The target is a gamma carbonic anhydrase family protein from Actinomycetota: MPIYALGDLVPDIDSSAYIHPEAVVIGNVTIGSESSVWACAVLRGDDGVISVGNRSNVQDGAVIHTTPIYATTIGDNCTIGHLAHLEGCTIEDGALVGTASVVLHDARVQSGALVGANAVVTGGTVVPPGQWL

The starting binder is a nanobody (VHH): EVQLVESGGGLVQAGGFLRLSCELRGSTFSLFSMAWFRQAPGKEREFVAGMLGKTTYAEFVKGRFTISRDNAKSTVYLQMSSLKPEDTAIYFCARKKYMNYNVASDEFDYWGRGTQVTVSS

Predicted structure:
Amino acid sequence: MPIYALGDLVPDIDSSAYIHPEAVVIGNVTIGSESSVWACAVLRGDDGVISVGNRSNVQDGAVIHTTPIYATTIGDNCTIGHLAHLEGCTIEDGALVGTASVVLHDARVQSGALVGANAVVTGGTVVPPGQWL
Amino acid sequence: EVQLVESGGGLVQAGGFLRLSCELRGSTFSLFSMAWFRQAPGKEREFVAGMLGKTTYAEFVKGRFTISRDNAKSTVYLQMSSLKPEDTAIYFCARKKYMNYNVASDEFDYWGRGTQVTVSS
Repeated sequence: MPIYALGDLVPDIDSSAYIHPEAVVIGNVTIGSESSVWACAVLRGDDGVISVGNRSNVQDGAVIHTTPIYATTIGDNCTIGHLAHLEGCTIEDGALVGTASVVLHDARVQSGALVGANAVVTGGTVVPPGQWL
Repeated sequence: EVQLVESGGGLVQAGGFLRLSCELRGSTFSLFSMAWFRQAPGKEREFVAGMLGKTTYAEFVKGRFTISRDNAKSTVYLQMSSLKPEDTAIYFCARKKYMNYNVASDEFDYWGRGTQVTVSS
């Protein structure tokens, strides 16, 4: 099973969520109903919380980490693109984070936002609805 | 639509015990963004305890209250012990739409109607 406790930090994953056998989910991670985590994706909730809502997908090779100060939160109906890196940010419902993009601590990607492929959203940035290149 | 329904309040003598319940109704969810607040007459609403990734307690509880959850019942509990008259208040359950660690009441998006706790001497 690709789902690992880290001491007392145990992943809380809805029974309807799909976790690919080649994914890795570690520690303080919650994943809501009908969400999916694909091959080679890594969610590591060691220093803080990672929360994934309902019907969201974490695509192949995405790496999601977190911080003690800033939780990483992915809402409902989100797409986290292949090879994306998230750390300590908020992805609001329905937002799309493009392939190989980077979203850093205290950033907020608002509902209706699309972070373009290879984009870097630096710490503290608010990405409004619409495209972000 | 998200609804929070509190229960378990009542009248109890000082030193007594109560267990408050907060049922989350609506869509499926994680209980990691839930908290208890209280408000005494004429006072501001104040944070009591929360499940914000981990359990967090206000200083005034000093190990007297315990927050817990039952995911199967979509319910968060507040076990209250060693109750004092100053614990008399309406107790509210609250939830954040997006998880963060801030305990300020304006950081919470959904609120129950509250349950009265009265501690007599």

Numbering is sequential along each chain and follows no antibody scheme. All structures and binding effects here are model predictions, so experiments might show something different.

The site spans strands and loops of the target. From the binder's CDR1, the backbone of Thr28 hydrogen-bonds to target Asn54, while Ser30 and Phe32 rest against target Thr30. Target Asp12 meets binder Phe32 and the framework residues Arg69 and Asn71. In CDR2, the backbone of Gly53 hydrogen-bonds to target Asn28. From CDR3, Lys97 and Tyr98 reach target Asp93, and Met99 and Tyr101 lie against target Val49.

## Trial 1: T28R+F29S

Both mutations are in CDR1. Binder Thr28 holds target Asn54 through its backbone, and Phe29 has no lasting contact. Once T28R+F29S is introduced, the nanobody is predicted to bind more tightly, and it becomes the best design so far.

Arg28 lies against target Asp14, forms a salt bridge with it and hydrogen-bonds to Ser15. Ser29 only grazes target Asn54. The new charge pair is the likeliest source of the gain, though the mutations are not tested separately.

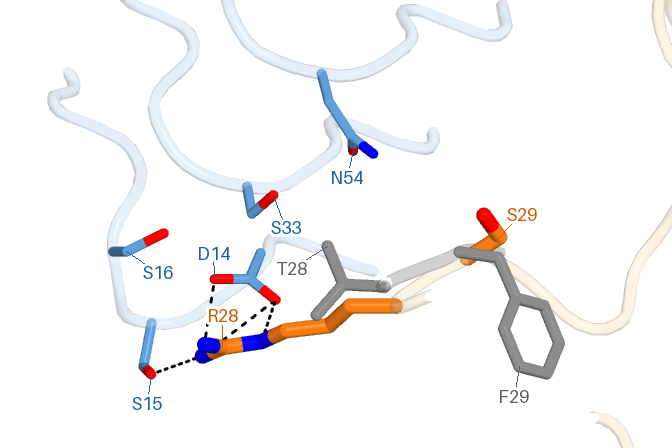
T28R+F29S near target Asp14, Ser15 and Asn54, with old side chains gray, new ones orange and target residues blue. Dashes in these pictures mark polar contacts in a single prediction; some don't hold up in repeat predictions, and the text doesn't count them.

## Trial 2: S30K+F32I

In CDR1, Ser30 rests on target Thr30, and Phe32 now only brushes target Asp12 and Thr30. S30K+F32I is likely an improvement in predicted binding, and both mutations are carried forward.

Lys30 stretches across target Asp12, Asp14 and Thr30, forming a salt bridge with Asp12, and Ile32 settles against Thr30. Lysine offers reach and a positive charge to this acidic loop, while the compact isoleucine may fit the strand better than a ring does. Either or both could account for the gain.

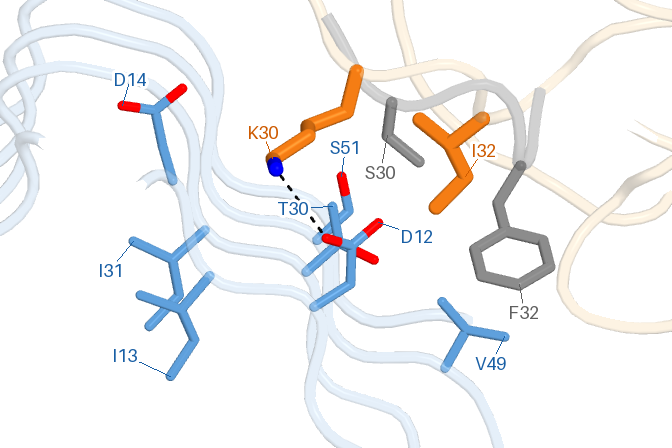
S30K+F32I beside target Asp12, Asp14 and Thr30.

## Trial 3: S29K+Y101H

Binder Ser29 lightly touches target Asn54. Tyr101, in CDR3, hydrogen-bonds to the backbone of target Val49 and nestles against Val49, Pro68, Ile69, Tyr70 and Ala71. The S29K+Y101H pair severely compromises predicted affinity and is dropped.

The variant cannot be placed reliably on the target, so its contacts are unknown. Histidine is shorter and more polar than tyrosine and may cover this largely nonpolar patch poorly, but Lys29 could also contribute.

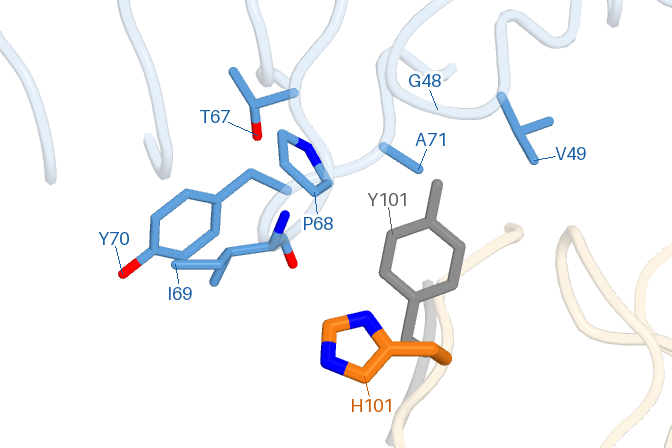
Y101H laid onto the earlier design's pose, near target Val49 and Pro68 to Ala71.

## Trial 4: K97R+Y101L

In CDR3, Lys97 forms a salt bridge with target Asp93, and Tyr101 sits against target Val49 and the loop from Pro68 to Ala71. For binding to the target, K97R+Y101L is predicted to be very harmful, and it is not kept.

No dependable complex emerges. Arginine preserves the charge at position 97, so suspicion falls on leucine, which is hydrophobic but lacks tyrosine's flat ring and hydroxyl.

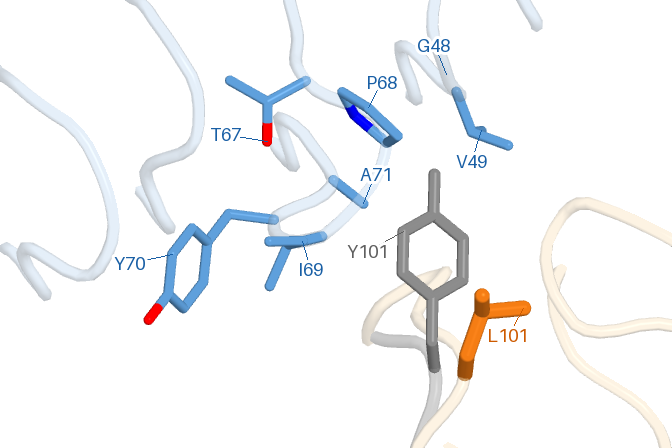
Y101L overlaid on the earlier pose, with target Val49, Ile69 and Ala71.

## Trial 5: S29Y+Y101E

Binder Ser29 skims target Asn54, while Tyr101 covers the patch around target Val49. The computed effect of S29Y+Y101E is strongly unfavorable for binding, and the best design so far stands.

The binding geometry is unresolved. A carboxylate is costly to strip of water, so glutamate probably suits this patch badly. The added bulk at position 29 remains a possible second cause.

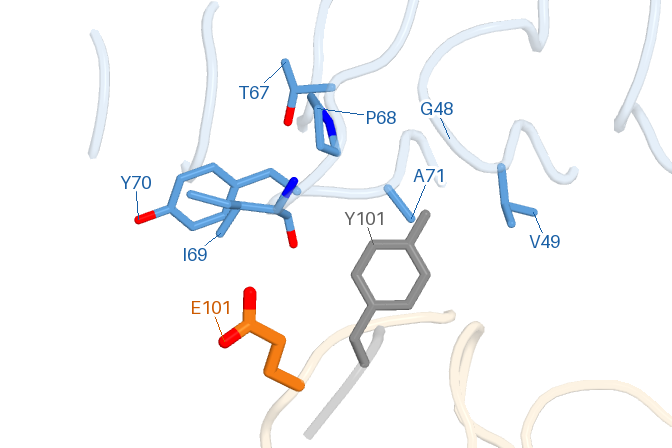
Y101E with target Val49, Pro68, Ile69 and Tyr70.

## Trial 6: K30D+Y101E

Binder Lys30 pairs with target Asp12 and lies along Asp14 and Thr30. Tyr101 bonds to the target's Val49 backbone. It seems that K30D+Y101E, placed in the best design so far, is highly unfavorable to modelled binding, so it is discarded.

There is no trustworthy structure to inspect. Asp30 would put a negative charge beside the target's aspartates, plausibly adding repulsion to the loss of the tyrosine.

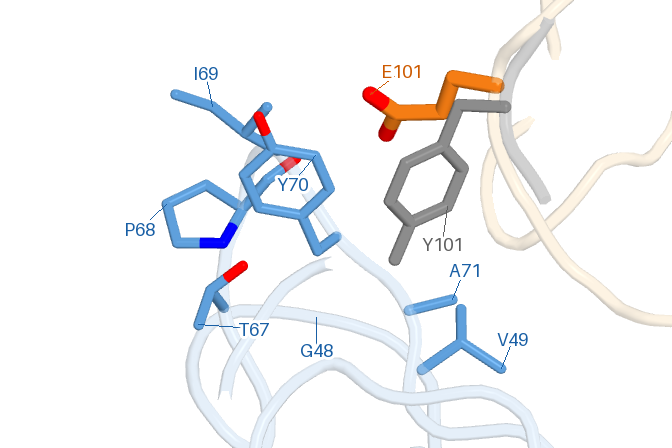
Y101E superimposed on the earlier pose, beside target Val49, Ile69 and Ala71.

## Trial 7: R28T+T56Y

Binder Arg28 forms a salt bridge with target Asp14 and leans on Ser33. Thr56, in CDR2, has no consistent partner. Once R28T+T56Y is introduced, the nanobody is expected to bind far more weakly, and neither mutation is retained.

The variant finds no convincing position on the target. Returning to threonine removes the charge that pairs with Asp14, which may explain part of the loss. The contacts do not reveal what Tyr56 does.

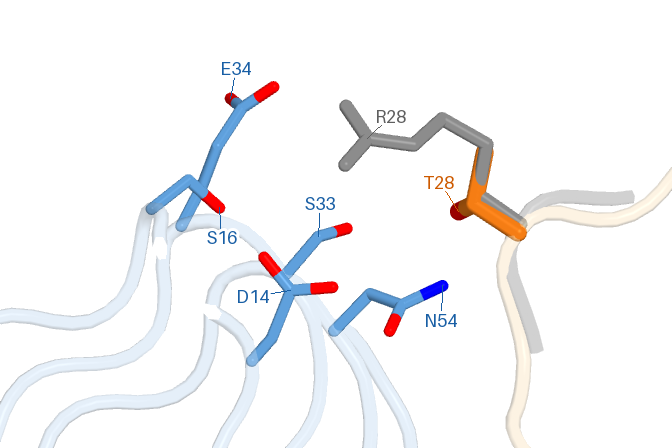
R28T laid onto the earlier pose, near target Asp14, Ser33 and Asn54.

## Trial 8: R28T+K30S

These mutations restore the starting residues in place of binder Arg28 and Lys30, which pair with target Asp14 and Asp12 respectively. R28T+K30S is likely a setback for predicted binding and is set aside.

Thr28 makes only glancing contact with target Ser33 and Asn54, as Ser30 does with target Thr30. The salt bridges are gone, which supports the idea that long, positive side chains suit this loop. R28T appears here with a milder loss than in trial 7, suggesting that T56Y does harm of its own there.

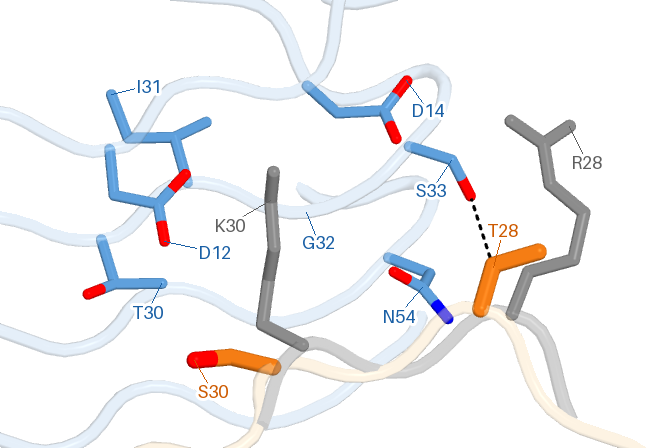
R28T+K30S with target Asp12, Asp14, Thr30 and Ser33.

## Trial 9: L52M+Y101R

Leu52, in CDR2, just reaches target Val49, which binder Tyr101 contacts closely. The L52M+Y101R pair sharply reduces computed affinity and is not carried forward.

No reliable arrangement is found. Methionine is a mild replacement at a marginal contact, so arginine is the likelier cause. It can donate hydrogen bonds, but it brings a charge to a mostly nonpolar surface.

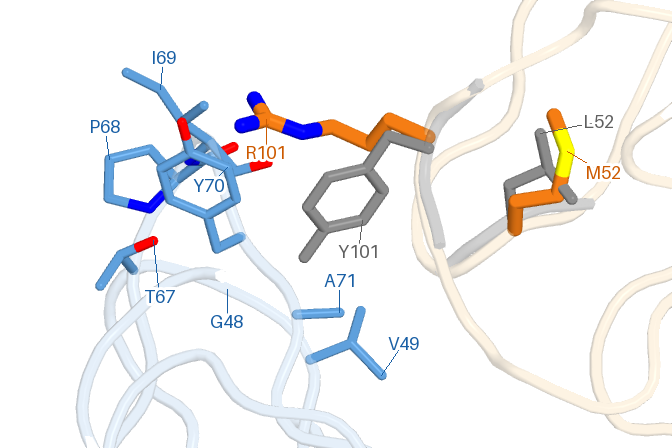
L52M+Y101R overlaid on the earlier pose, near target Val49 and Pro68 to Ala71.

## Trial 10: G53R+Y101F

The backbone of binder Gly53 hydrogen-bonds to target Asn28, and Tyr101 bonds to the backbone of target Val49. For binding to the target, G53R+Y101F is modelled as very damaging, leaving the best design so far unchanged.

The complex is too uncertain to yield contacts. Phenylalanine keeps the ring and loses only the hydroxyl, so that hydrogen bond may matter. However, replacing glycine with arginine could crowd or reshape CDR2, and the effects cannot be separated.

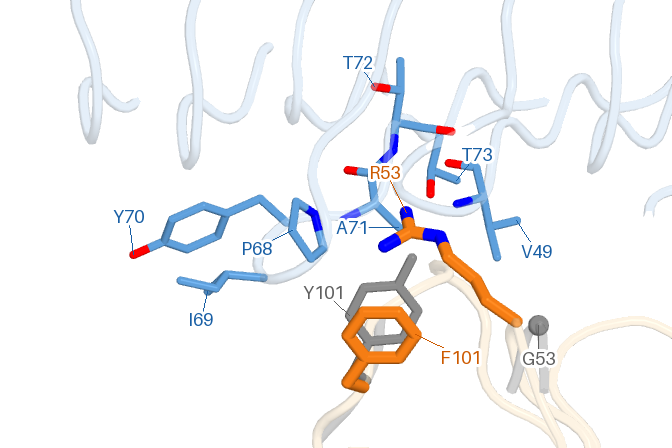
G53R+Y101F placed on the earlier pose, with target Val49, Ile69 and Thr73.

## Trial 11: Y98N+Y101G

Tyr98, in CDR3, lies across target Thr73, Gly75, Thr90, Glu92 and Asp93, hydrogen-bonding to the backbone and side chain of Asp93. Tyr101 occupies the target's Val49 patch. The predicted effect of Y98N+Y101G on binding is heavily unfavorable, and the pair is dropped.

No credible binding mode remains. Asparagine is much shorter than tyrosine and glycine has no side chain, so CDR3 probably loses much of its contact surface.

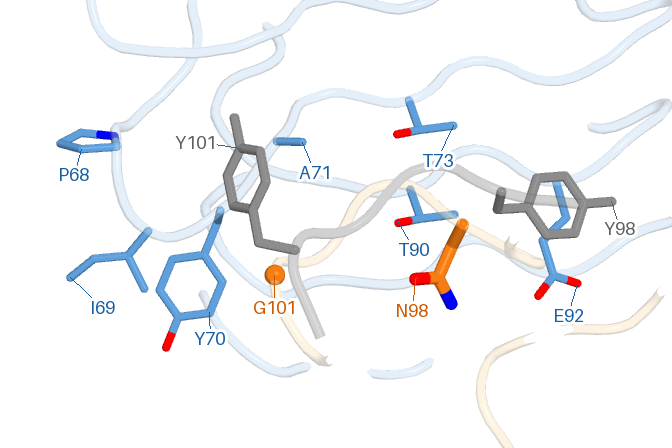
Y98N+Y101G laid onto the earlier pose, beside target Ile69, Thr73, Thr90 and Glu92.

## Trial 12: K97R+D109T

In CDR3, Lys97 pairs with target Asp93, while Asp109 has no persistent target contact. It seems that K97R+D109T is favorable to predicted binding, and the variant becomes the best design so far.

Arg97 keeps the salt bridge and Thr109 gains no steady partner, so the contacts do not explain the gain. Arginine may pair with better geometry, or removing a negative charge may help against an acidic site. That Arg97 is accepted here also points toward Y101L as the problem in trial 4.

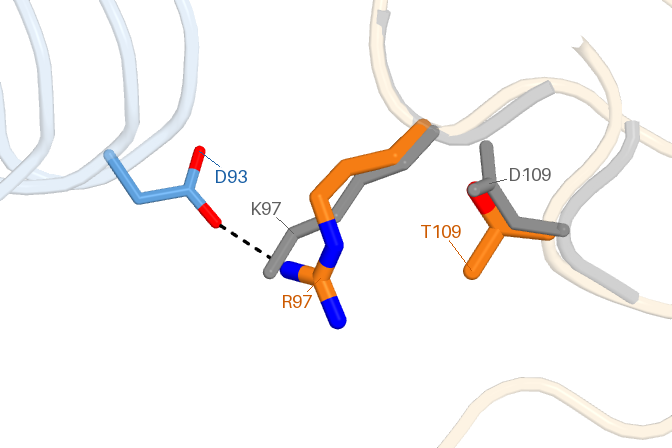
K97R+D109T with target Asp93.

## Trial 13: R28L+K30R

Binder Arg28 pairs with target Asp14, hydrogen-bonds to Ser15 and rests on Ser33. Lys30 pairs with target Asp12. Once R28L+K30R is introduced, the nanobody becomes a weaker binder by prediction, and the mutations are not kept.

Leu28 makes no stable contact. Arg30 forms salt bridges with target Asp12 and Asp14 and still lies against Thr30. Its added pairing apparently fails to replace what Arg28 supplies, although K30R is not assessed alone.

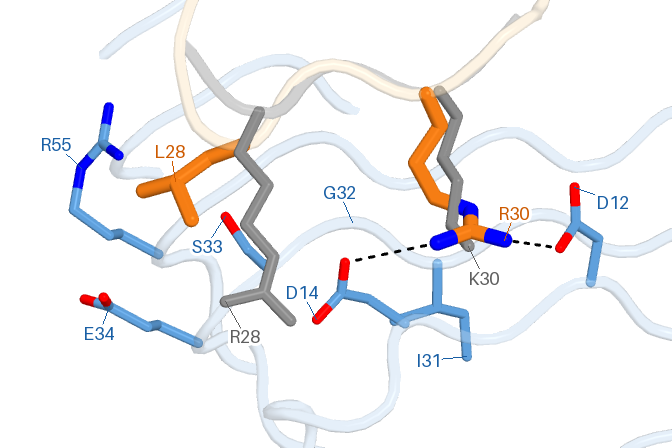
R28L+K30R near target Asp12, Asp14 and Ser33.

## Trial 14: S29A+Y98R

Binder Ser29 has a faint contact with target Asn54. Tyr98 spreads over target Thr73, Thr90 and their neighbors and bonds to Asp93. S29A+Y98R is likely a major setback for computed binding and is discarded.

The variant has no well-defined position on the target. Alanine is a small change at the edge of the site, which makes Y98R the stronger suspect. Even beside target Glu92 and Asp93, positive charge seems a poor substitute for tyrosine's shape and hydrogen bonding.

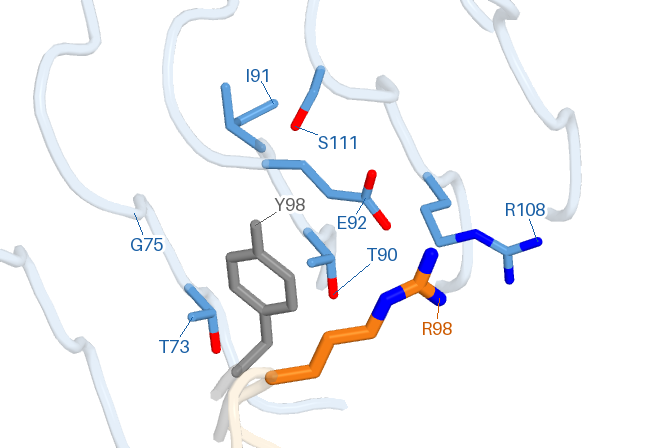
Y98R overlaid on the earlier pose, with target Thr73, Thr90 and Glu92.

## Trial 15: K30Y+Y101I

Binder Lys30 forms its salt bridge with target Asp12, and Tyr101 sits against target Val49 and the adjoining loop. The K30Y+Y101I pair greatly lowers predicted affinity, so the best design so far stays.

New contacts cannot be assigned with confidence. Tyr30 lacks a positive charge, and Ile101 lacks the ring and hydroxyl, so both CDR1 and CDR3 may lose their grip.

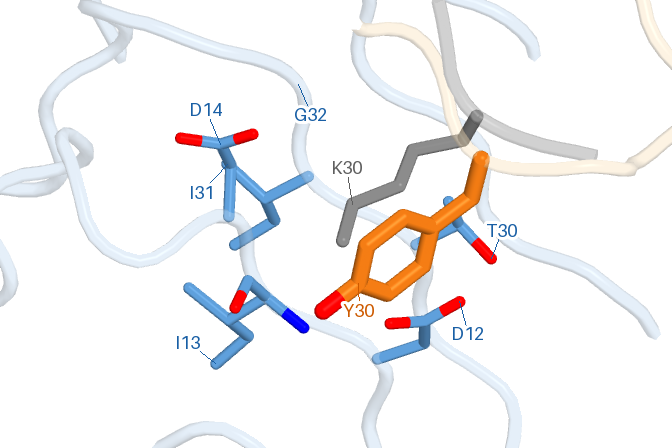
K30Y laid onto the earlier pose, near target Asp12, Asp14 and Thr30.

## The resulting design

The best design overall comes from trial 12 and carries T28R+F29S+S30K+F32I+K97R+D109T: EVQLVESGGGLVQAGGFLRLSCELRGSRSKLISMAWFRQAPGKEREFVAGMLGKTTYAEFVKGRFTISRDNAKSTVYLQMSSLKPEDTAIYFCARKRYMNYNVASDEFTYWGRGTQVTVSS

It is predicted to bind far better than the starting nanobody, and its interface is modelled with confidence.

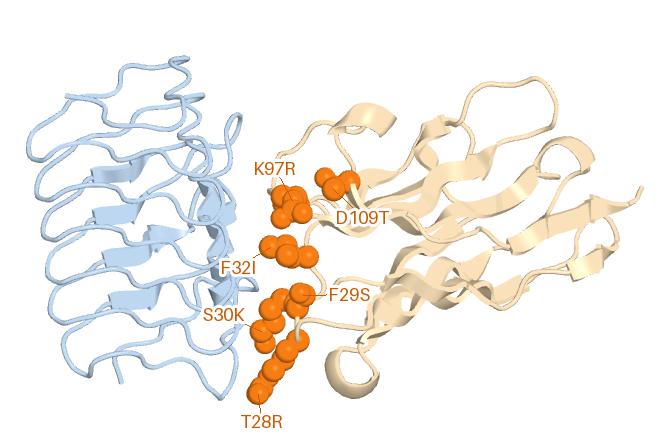
The whole final complex, with the target pale blue, the binder pale orange and the side chains that differ from the start as orange spheres.

## What this target wants

In CDR1, the predictions favor long, positive side chains facing the target's acidic loop, with Arg28 at target Asp14 and Lys30 at target Asp12. Ile32 accompanies them against target Thr30, though its own contribution is not isolated.

In CDR3, they favor a positive residue at position 97 for target Asp93, and tyrosines at 98 and 101. Tyr98 combines packing around target Thr73 and Thr90 with hydrogen bonding to Asp93. Tyr101 does likewise with the target's Pro68 to Ala71 loop and Val49 backbone. Binder Gly53 and Met99 add backbone hydrogen bonds to target Asn28 and Thr73 respectively, but their side-chain preferences remain open.

The predictions argue against removing the positive charges at binder positions 28 and 30, and they suggest caution with bulky residues at 53 and 56. Most consistently, they disfavor replacing Tyr98 or Tyr101. Each replacement comes with a second mutation, so the case is indirect, but every variant lacking either tyrosine is predicted to bind far worse.